Student: Which surface of the YdhG-like domain-containing protein from Actinomycetes does this nanobody cover?

The target is MPQKKTDATATALAKIAEWKDPYREIGERIHRVILDAVPELAPKMYYGAPGYAIGGQPPVLIFFRLDDDTFSLGLTEKAHHEVEEGSPHRLMQAAWVLTGIDDATEARIAEIVRRAVR

The starting binder is QVQLQESGGGLVQPGGSLRLSCAASGRIFGRINTSWFRQAPGKEREFVAVALWRSGTTFYADSVQGRFTVSRDDAKNTVYLQMNSLKPEDTAVYYCAIRADGDPDYDYTYWGQGTQVTVSA

Modelled complex:
């Protein structure tokens, strides 16, 4: 029997494990937040970074990556995008740079990912 | 408060069909994503299907694509999973889940208690 395709989850977690703290902890917490907020998502690597897709099947909708000590969370063009309520401008935010992780940040990320999967 | 009740499970022969129902109590129908998951003994719960409310798009796990169909009846507050061409590998407890999108205070996923589907000769 071929191995069950848990390889994508293991691959994402292994990538996060390569990062030094505090980025490893940030990645681990965001991984949990995404999957708890939107249970239909599952890991699917996105250009070498942890990504998340419905059922783990393309297209990838959400990803995060660490580049030269810059940790970012992003939405792909395949995610649902909408202007924030009450916004005075026409921009739809699709990327965030993080400097740390706390309960308020987790709550905001959960809201972002729930809206991305509409 | 929402409560979900799955029904329609049972014992069926390979190649057979079942329709699972997930009846929701409470007043949450409308802007909700509805999904089905399953868990076989000794295995992790896995995604089966989802219907997205905004886009109207449905997605299926590769293992059930073409055999299972999600639908809903808003008048009855009920979600369905039509399962055709059943295989022994489909044996599992099936759970429905409803995600109340846009709830101002909480991230809510409401889970049912599960209904057993057994596919054996």
């Amino acid at each position: 029997m071929p191995q069950k395709k848990t390889d994508a989850t293991a691959t994402a977690l292994a990538k996060i494990a390569e990062w030094k703290d505090p980025y490893r902890e940030i990645g681990e917490r965001i991984h949990r937040v995404i999957l708890d907020a939107v249970p239909e998502l599952a890991p699917k690597m996105y250009y070498g970074a942890p990504g998340y897709a419905i059922g783990g099947q393309p297209p990838v909708l959400i990803f995060f990556r660490l580049d030269d000590d810059t940790f970012s969370l992003g939405l792909t063009e395949k995610a649902h995008h909408e202007v924030e309520e009450g916004s005075p401008h026409r921009l739809m935010q699709a990327a965030w740079v993080l400097t740390g992780i706390d309960d308020a940040t987790e709550a905001r990320i959960a809201e972002i990912v729930r809206r991305a999967v509409r | 408060q929402v409560q979900l009740q799955e029904s329609g499970g049972g014992l069926v022969q390979p190649g057979g069909s079942l329709r699972l129902s997930c009846a929701a109590s409470g007043r949450i129908f409308g802007r909700i994503n509805t999904s089905w998951f399953r868990q076989a003994p000794g295995k992790e719960r896995e995604f089966v299907a989802v219907a997205l409310w905004r886009s109207g798009t449905t997605f299926y796990a590769d293992s059930v694509q073409g055999r299972f169909t999600v639908s809903r009846d808003d008048a009855k507050n009920t979600v369905y999973l039509q399962m055709n061409s059943l295989k022994p590998e489909d044996t599992a407890v099936y759970y429905c889940a409803i995600r109340a999108d846009g709830d101002p205070d909480y991230d809510y996923t409401y889970w049912g208690q599960g209904t057993q589907v057994t596919v054996s000769a």

Tutor: It covers the end of the target chain, including Arg114, Val117 and Arg118, and a neighbouring patch around Pro39, Glu40, Ile54 and Gln57. Numbering is sequential along each chain, without an antibody scheme. Every structure and change in binding here is computed rather than measured.

Student: Does mutating the binder's Asp107 to Ser raise, lower or preserve binding?

Tutor: It raises predicted binding, so this design becomes the parent sequence. In CDR3, Asp107 forms a salt bridge with target Arg114, which serine only grazes. Losing that pairing does not explain the gain, but suggests it is dispensable.

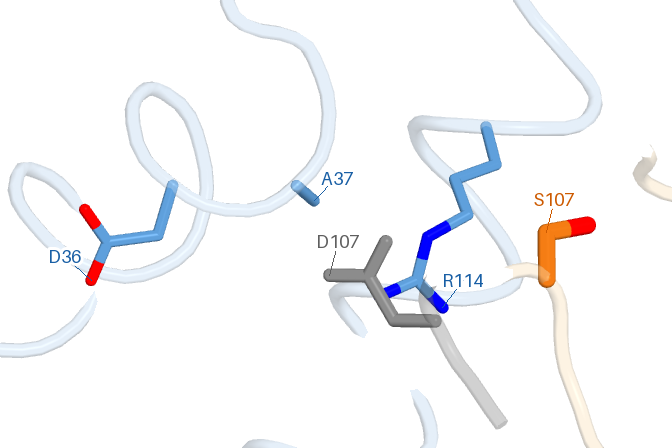
Binder Asp107 to Ser beside target Asp36, Ala37 and Arg114, with the old side chain gray, the new one orange and target residues blue. The close-ups each come from a single predicted structure, whose polar contacts are dashed; the discussion ignores those that don't recur across predictions.

Student: True or false: Val50 to Ala with Arg54 to Leu weakens the binder.

Tutor: True, it is predicted to be far weaker. In the parent's CDR2, Val50 rests against target Glu40, and Arg54 against target His80 and Arg118. The variant has no reliable pose, so either lost bulk or lost charge could be responsible.

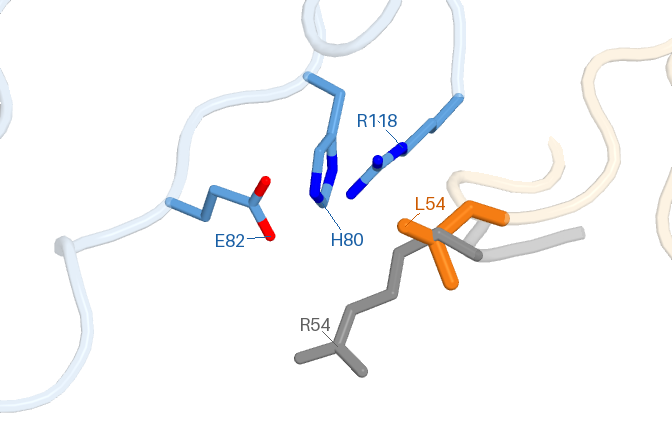
Binder Arg54 to Leu near target His80, Glu82 and Arg118.

Student: Would Ile32 to Asp be a gain or a loss?

Tutor: A predicted loss. Neither side chain keeps steady contact with the target, yet binder Ser55 and Asp62 lose hydrogen bonds to target Arg118 and Gln57, respectively. Isoleucine may support CDR1's shape in a way a charged residue cannot.

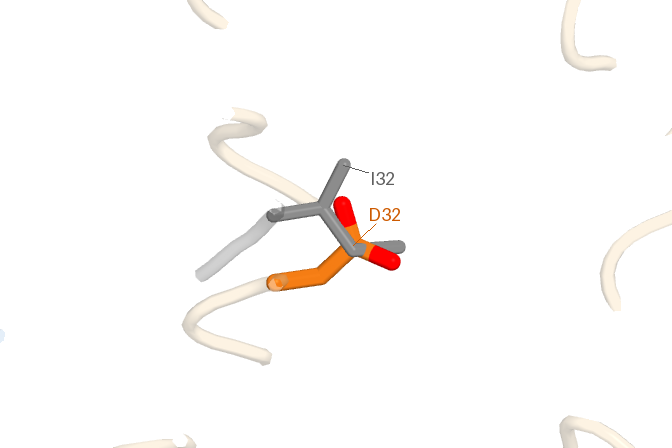
Binder Ile32 to Asp, with no target residue close enough to draw.

Student: Would Asp105 to Gly count as affinity maturation?

Tutor: Yes, predicted affinity improves, and the mutation joins the parent sequence. Neither residue at this CDR3 position touches the target consistently, so contacts offer no explanation. Glycine might let the loop bend more comfortably.

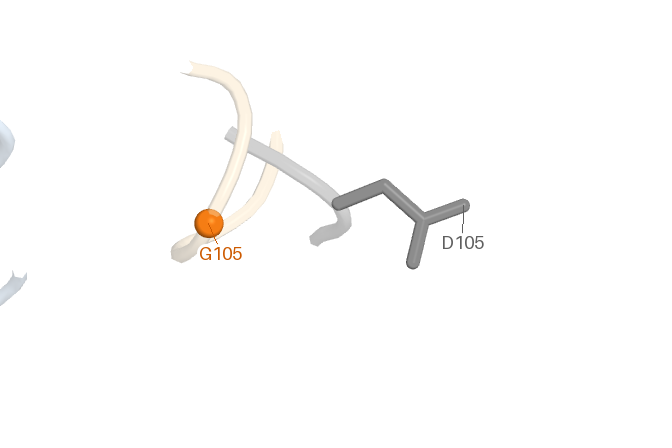
Binder Asp105 to Gly, with the old binder overlaid on the new pose and no target residue near enough to show.

Student: What is the net effect of Asn33 to Leu?

Tutor: A net loss in predicted binding. Asn33, in CDR1, brushes target Val117 and Arg118, whereas leucine leans on target Glu40 and the pose shifts. New contacts form, but binder Phe47 leaves target Ile54, and binder Arg54 loses its salt bridge to target Glu82. The small polar residue seems to seat the binder better.

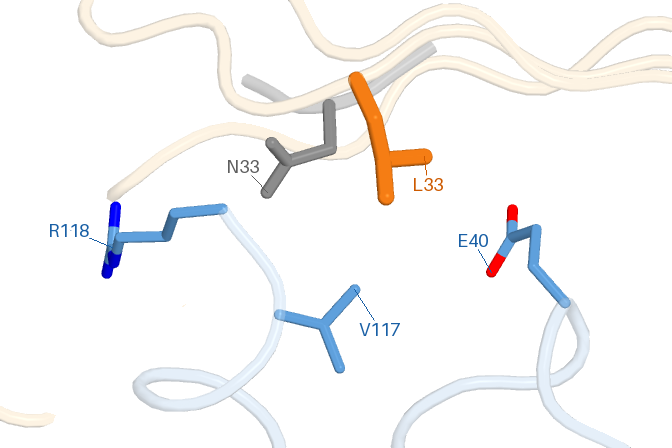
Binder Asn33 to Leu among target Glu40, Val117 and Arg118.

Student: On the present parent sequence, does Ile32 to Asp raise, lower or preserve binding?

Tutor: It lowers predicted binding here too. The position still makes no steady target contact, and the same hydrogen bonds from binder Ser55 and Asp62 disappear, supporting an indirect role.

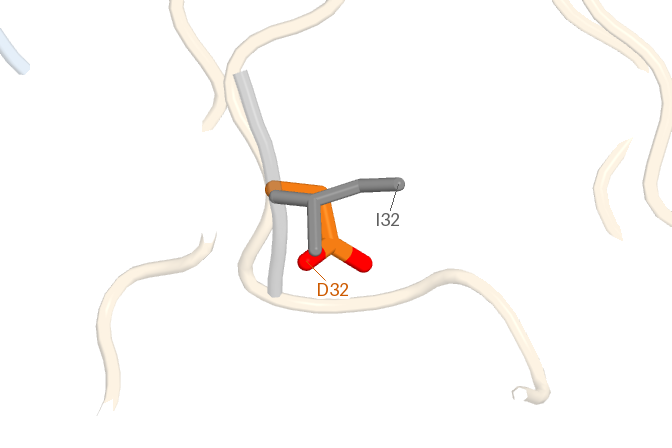
Binder Ile32 to Asp, with no target residue within drawing range.

Student: True or false: Ser107 to Phe with Tyr108 to Thr weakens binding.

Tutor: True, in the prediction. Phe107 keeps serine's backbone hydrogen bond to target Arg114 and adds packing against that residue and target Glu111. Position 108 has no lasting contact either way. However, binder Ser55 and Arg99 lose hydrogen bonds to the backbone of target Arg118 and Val117, respectively. Neither mutation can be blamed alone.

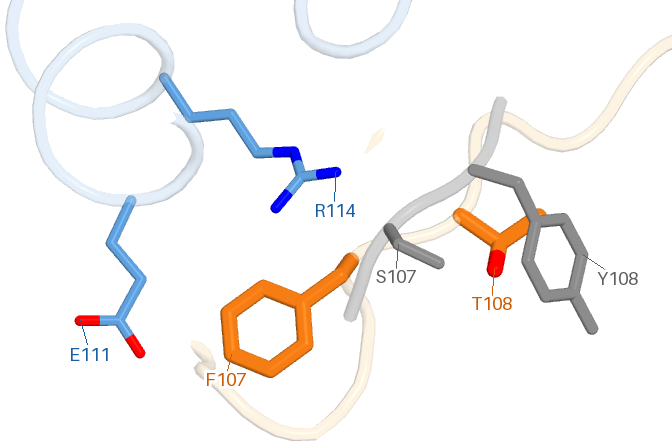
Binder Ser107 to Phe and Tyr108 to Thr, with target Glu111 and Arg114.

Student: Is Ala100 to Leu with Asp101 to Leu a gain or a loss?

Tutor: A large predicted loss. In CDR3, Ala100 skims target Arg114, while Leu100 makes no steady contact. Asp101 holds target Arg118 through a salt bridge, a backbone hydrogen bond and packing, and Leu101 keeps only the packing. The missing charge is a likely cause, though this pair cannot isolate it.

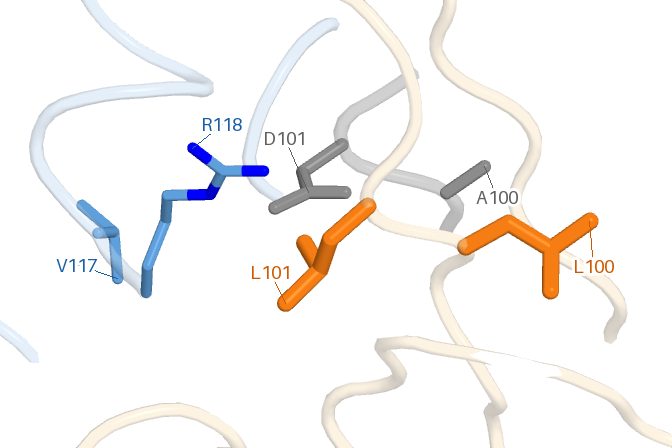
Binder Ala100 to Leu and Asp101 to Leu, with target Val117 and Arg118.

Student: Would Asn33 to Leu with Thr57 to Lys mature affinity?

Tutor: No, predicted affinity erodes. Leu33 again moves onto target Glu40, with the same shift in pose, while binder position 57 stays clear of the target. Since the leucine alone does likewise, it probably accounts for the loss.

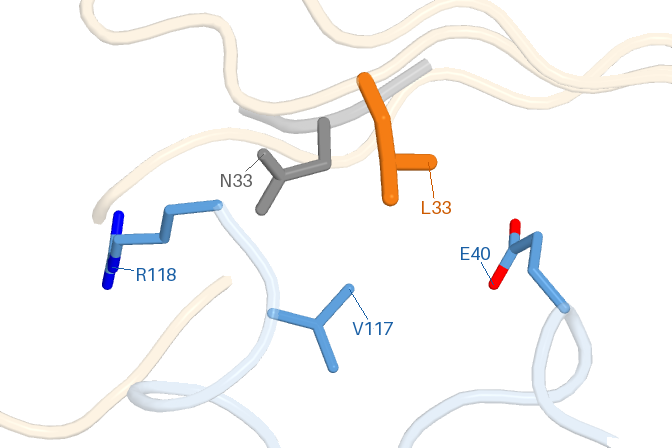
Binder Asn33 to Leu, with target Glu40, Val117 and Arg118.

Student: What is the net effect of Thr57 to Glu?

Tutor: Essentially none is predicted, and the parent sequence stays. Neither residue at this CDR2 position engages the target, so the added charge apparently has nothing to attract or repel.

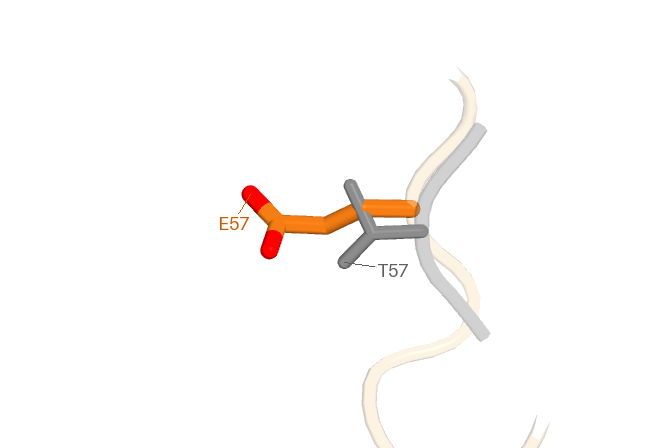
Binder Thr57 to Glu, with no target residue close enough to show.

Student: Does Ser55 to Asp raise, lower or preserve binding?

Tutor: It lowers predicted binding. Ser55, in CDR2, hydrogen-bonds to the backbone of target Arg118, while aspartate loses steady contact altogether. An acid near an arginine sounds attractive, but the partner here is backbone, and serine's hydroxyl can donate a hydrogen bond where a carboxylate cannot.

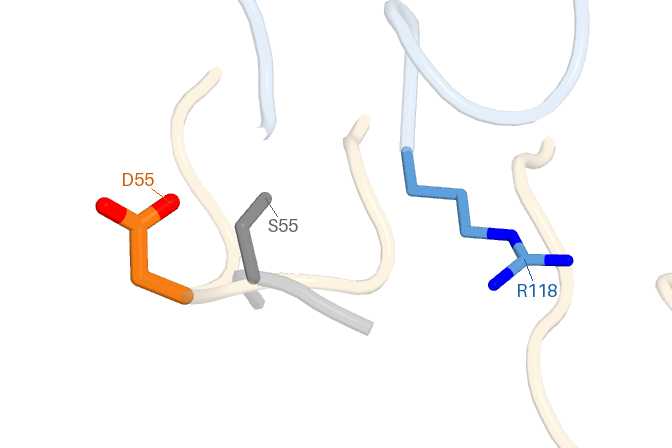
Binder Ser55 to Asp near target Arg118.

Student: True or false: Leu52 to Asp with Arg54 to Glu weakens the binder.

Tutor: True, predicted binding falls sharply, and no dependable pose emerges. Leu52 normally lies against target Val117 and Arg118. Binder Arg54, despite sitting near the like charge of Arg118, packs against it and target His80 and pairs with target Glu82. The acids may spoil hydrophobic packing, repel Glu82, or both.

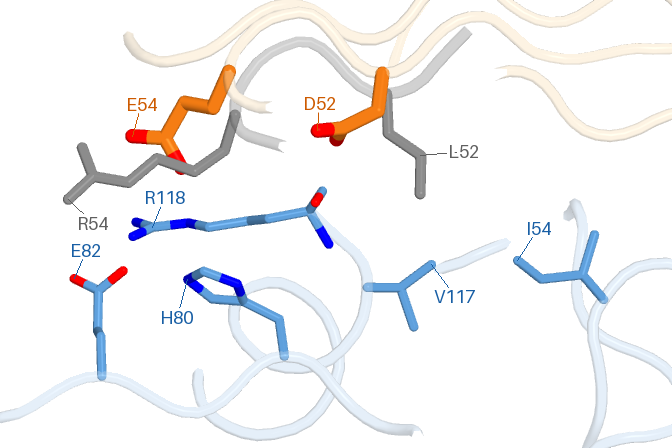
Binder Leu52 to Asp and Arg54 to Glu, overlaid on the earlier pose beside target Ile54, His80, Glu82, Val117 and Arg118.

Student: Is Asp101 to Leu alone a gain or a loss?

Tutor: A large predicted loss. Leucine still touches target Arg118, but the salt bridge and backbone hydrogen bond vanish. This mutation is therefore sufficient without Leu100, and packing appears a poor substitute for those polar interactions.

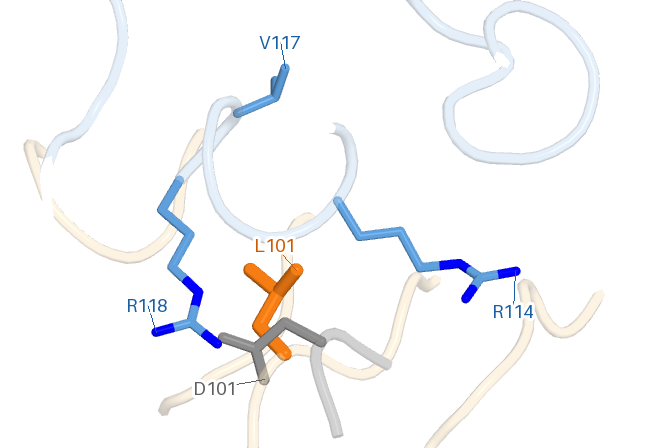
Binder Asp101 to Leu beside target Arg114, Val117 and Arg118.

Student: Would Phe29 to Pro with Gly102 to Glu mature affinity?

Tutor: Yes, predicted affinity rises, and both enter the parent sequence. Position 29, in CDR1, stays off the target, while Glu102 just reaches target Arg118, which glycine does not. Binder Ser35 gains a hydrogen bond to target Glu40, and binder Arg99 loses one to target Val117. Proline may stiffen its loop and glutamate may add attraction, but their contributions cannot be separated.

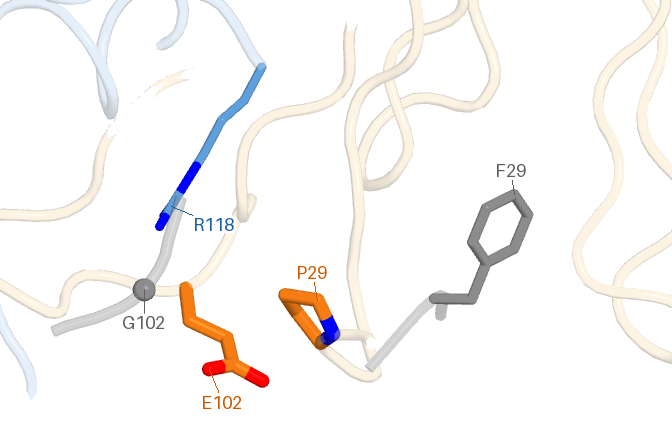
Binder Phe29 to Pro and Gly102 to Glu, with target Arg118.

Student: What is the net effect of Leu52 to Ile with Thr109 to Asp?

Tutor: A large net loss is predicted, with no trustworthy pose. In the parent, Leu52 covers target Val117 and Arg118, and Thr109 in CDR3 meets target Pro39. Isoleucine's different branching may fit badly, or aspartate may be unwelcome against the nonpolar proline ring.

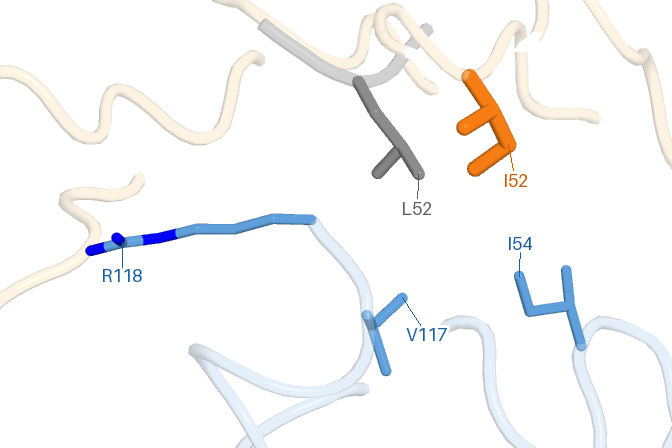
Binder Leu52 to Ile near target Ile54, Val117 and Arg118.

Student: With Glu102 now next door, does Asp101 to Leu raise, lower or preserve binding?

Tutor: It greatly lowers predicted binding. Leu101 retains both packing and the backbone hydrogen bond to target Arg118, but lacks the salt bridge, and binder Ser35 and Val50 lose target Glu40. The charge at 101 thus seems crucial, and its neighbour does not replace it.

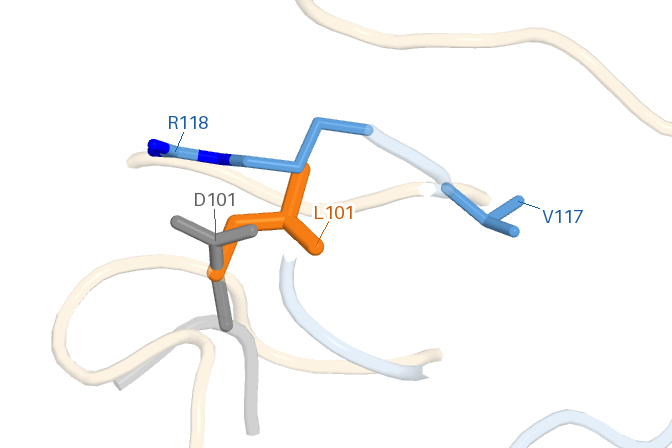
Binder Asp101 to Leu next to target Val117 and Arg118.

Student: True or false: Ser35 to Thr with Phe59 to Tyr weakens binding.

Tutor: True, it is predicted to be much weaker. Ser35, in CDR1, hydrogen-bonds to target Glu40, which threonine hardly reaches, and binder Val50 loses that glutamate too. In CDR2, either ring at 59 lies on target Ile54. Threonine's extra methyl may crowd the site, though tyrosine's hydroxyl could also contribute.

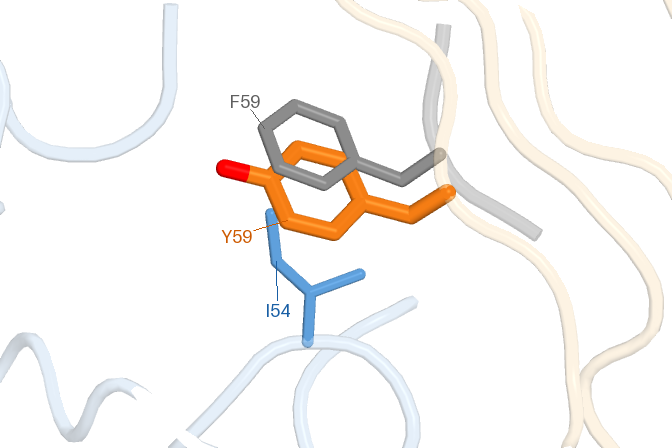
Binder Phe59 to Tyr beside target Ile54.

Student: Which design is best overall?

Tutor: The one combining Phe29 to Pro, Gly102 to Glu, Asp105 to Gly and Asp107 to Ser. It is predicted to bind far better than the start, with a confidently modelled interface.

Its sequence is QVQLQESGGGLVQPGGSLRLSCAASGRIPGRINTSWFRQAPGKEREFVAVALWRSGTTFYADSVQGRFTVSRDDAKNTVYLQMNSLKPEDTAVYYCAIRADEDPGYSYTYWGQGTQVTVSA

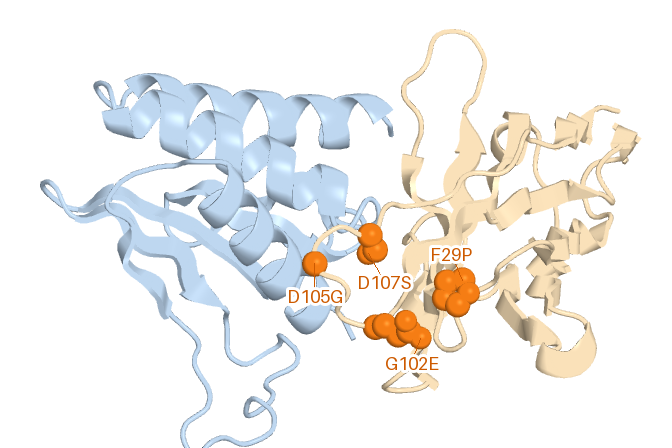
The final complex, with the target pale blue, the binder pale orange and side chains that differ from the start as orange spheres.

Student: So what does this target want from a binder?

Tutor: The predictions favor surrounding target Arg118 with an acid at binder position 101, a small hydrogen-bond donor at 55 and leucine at 52, while binder Arg54 pairs with target Glu82. Target Glu40 takes a hydrogen bond from binder Ser35, a salt bridge from Arg99 and packing from Val50. The binder's Phe37, Phe47, Phe59, Thr109 and Trp111 cover the patch around target Pro39 and Ile54, and its Tyr60 and Asp62 hydrogen-bond to target Gln57. Support for most of these comes only from the modelled contacts or paired mutations.

In the binder, the predictions also favor serine at 107 and glycine at 105 over aspartate, and Pro29 together with Glu102. They argue against leucine at 33 or 101 and aspartate at 32 or 55, and suggest caution with any change to Leu52 or Arg54.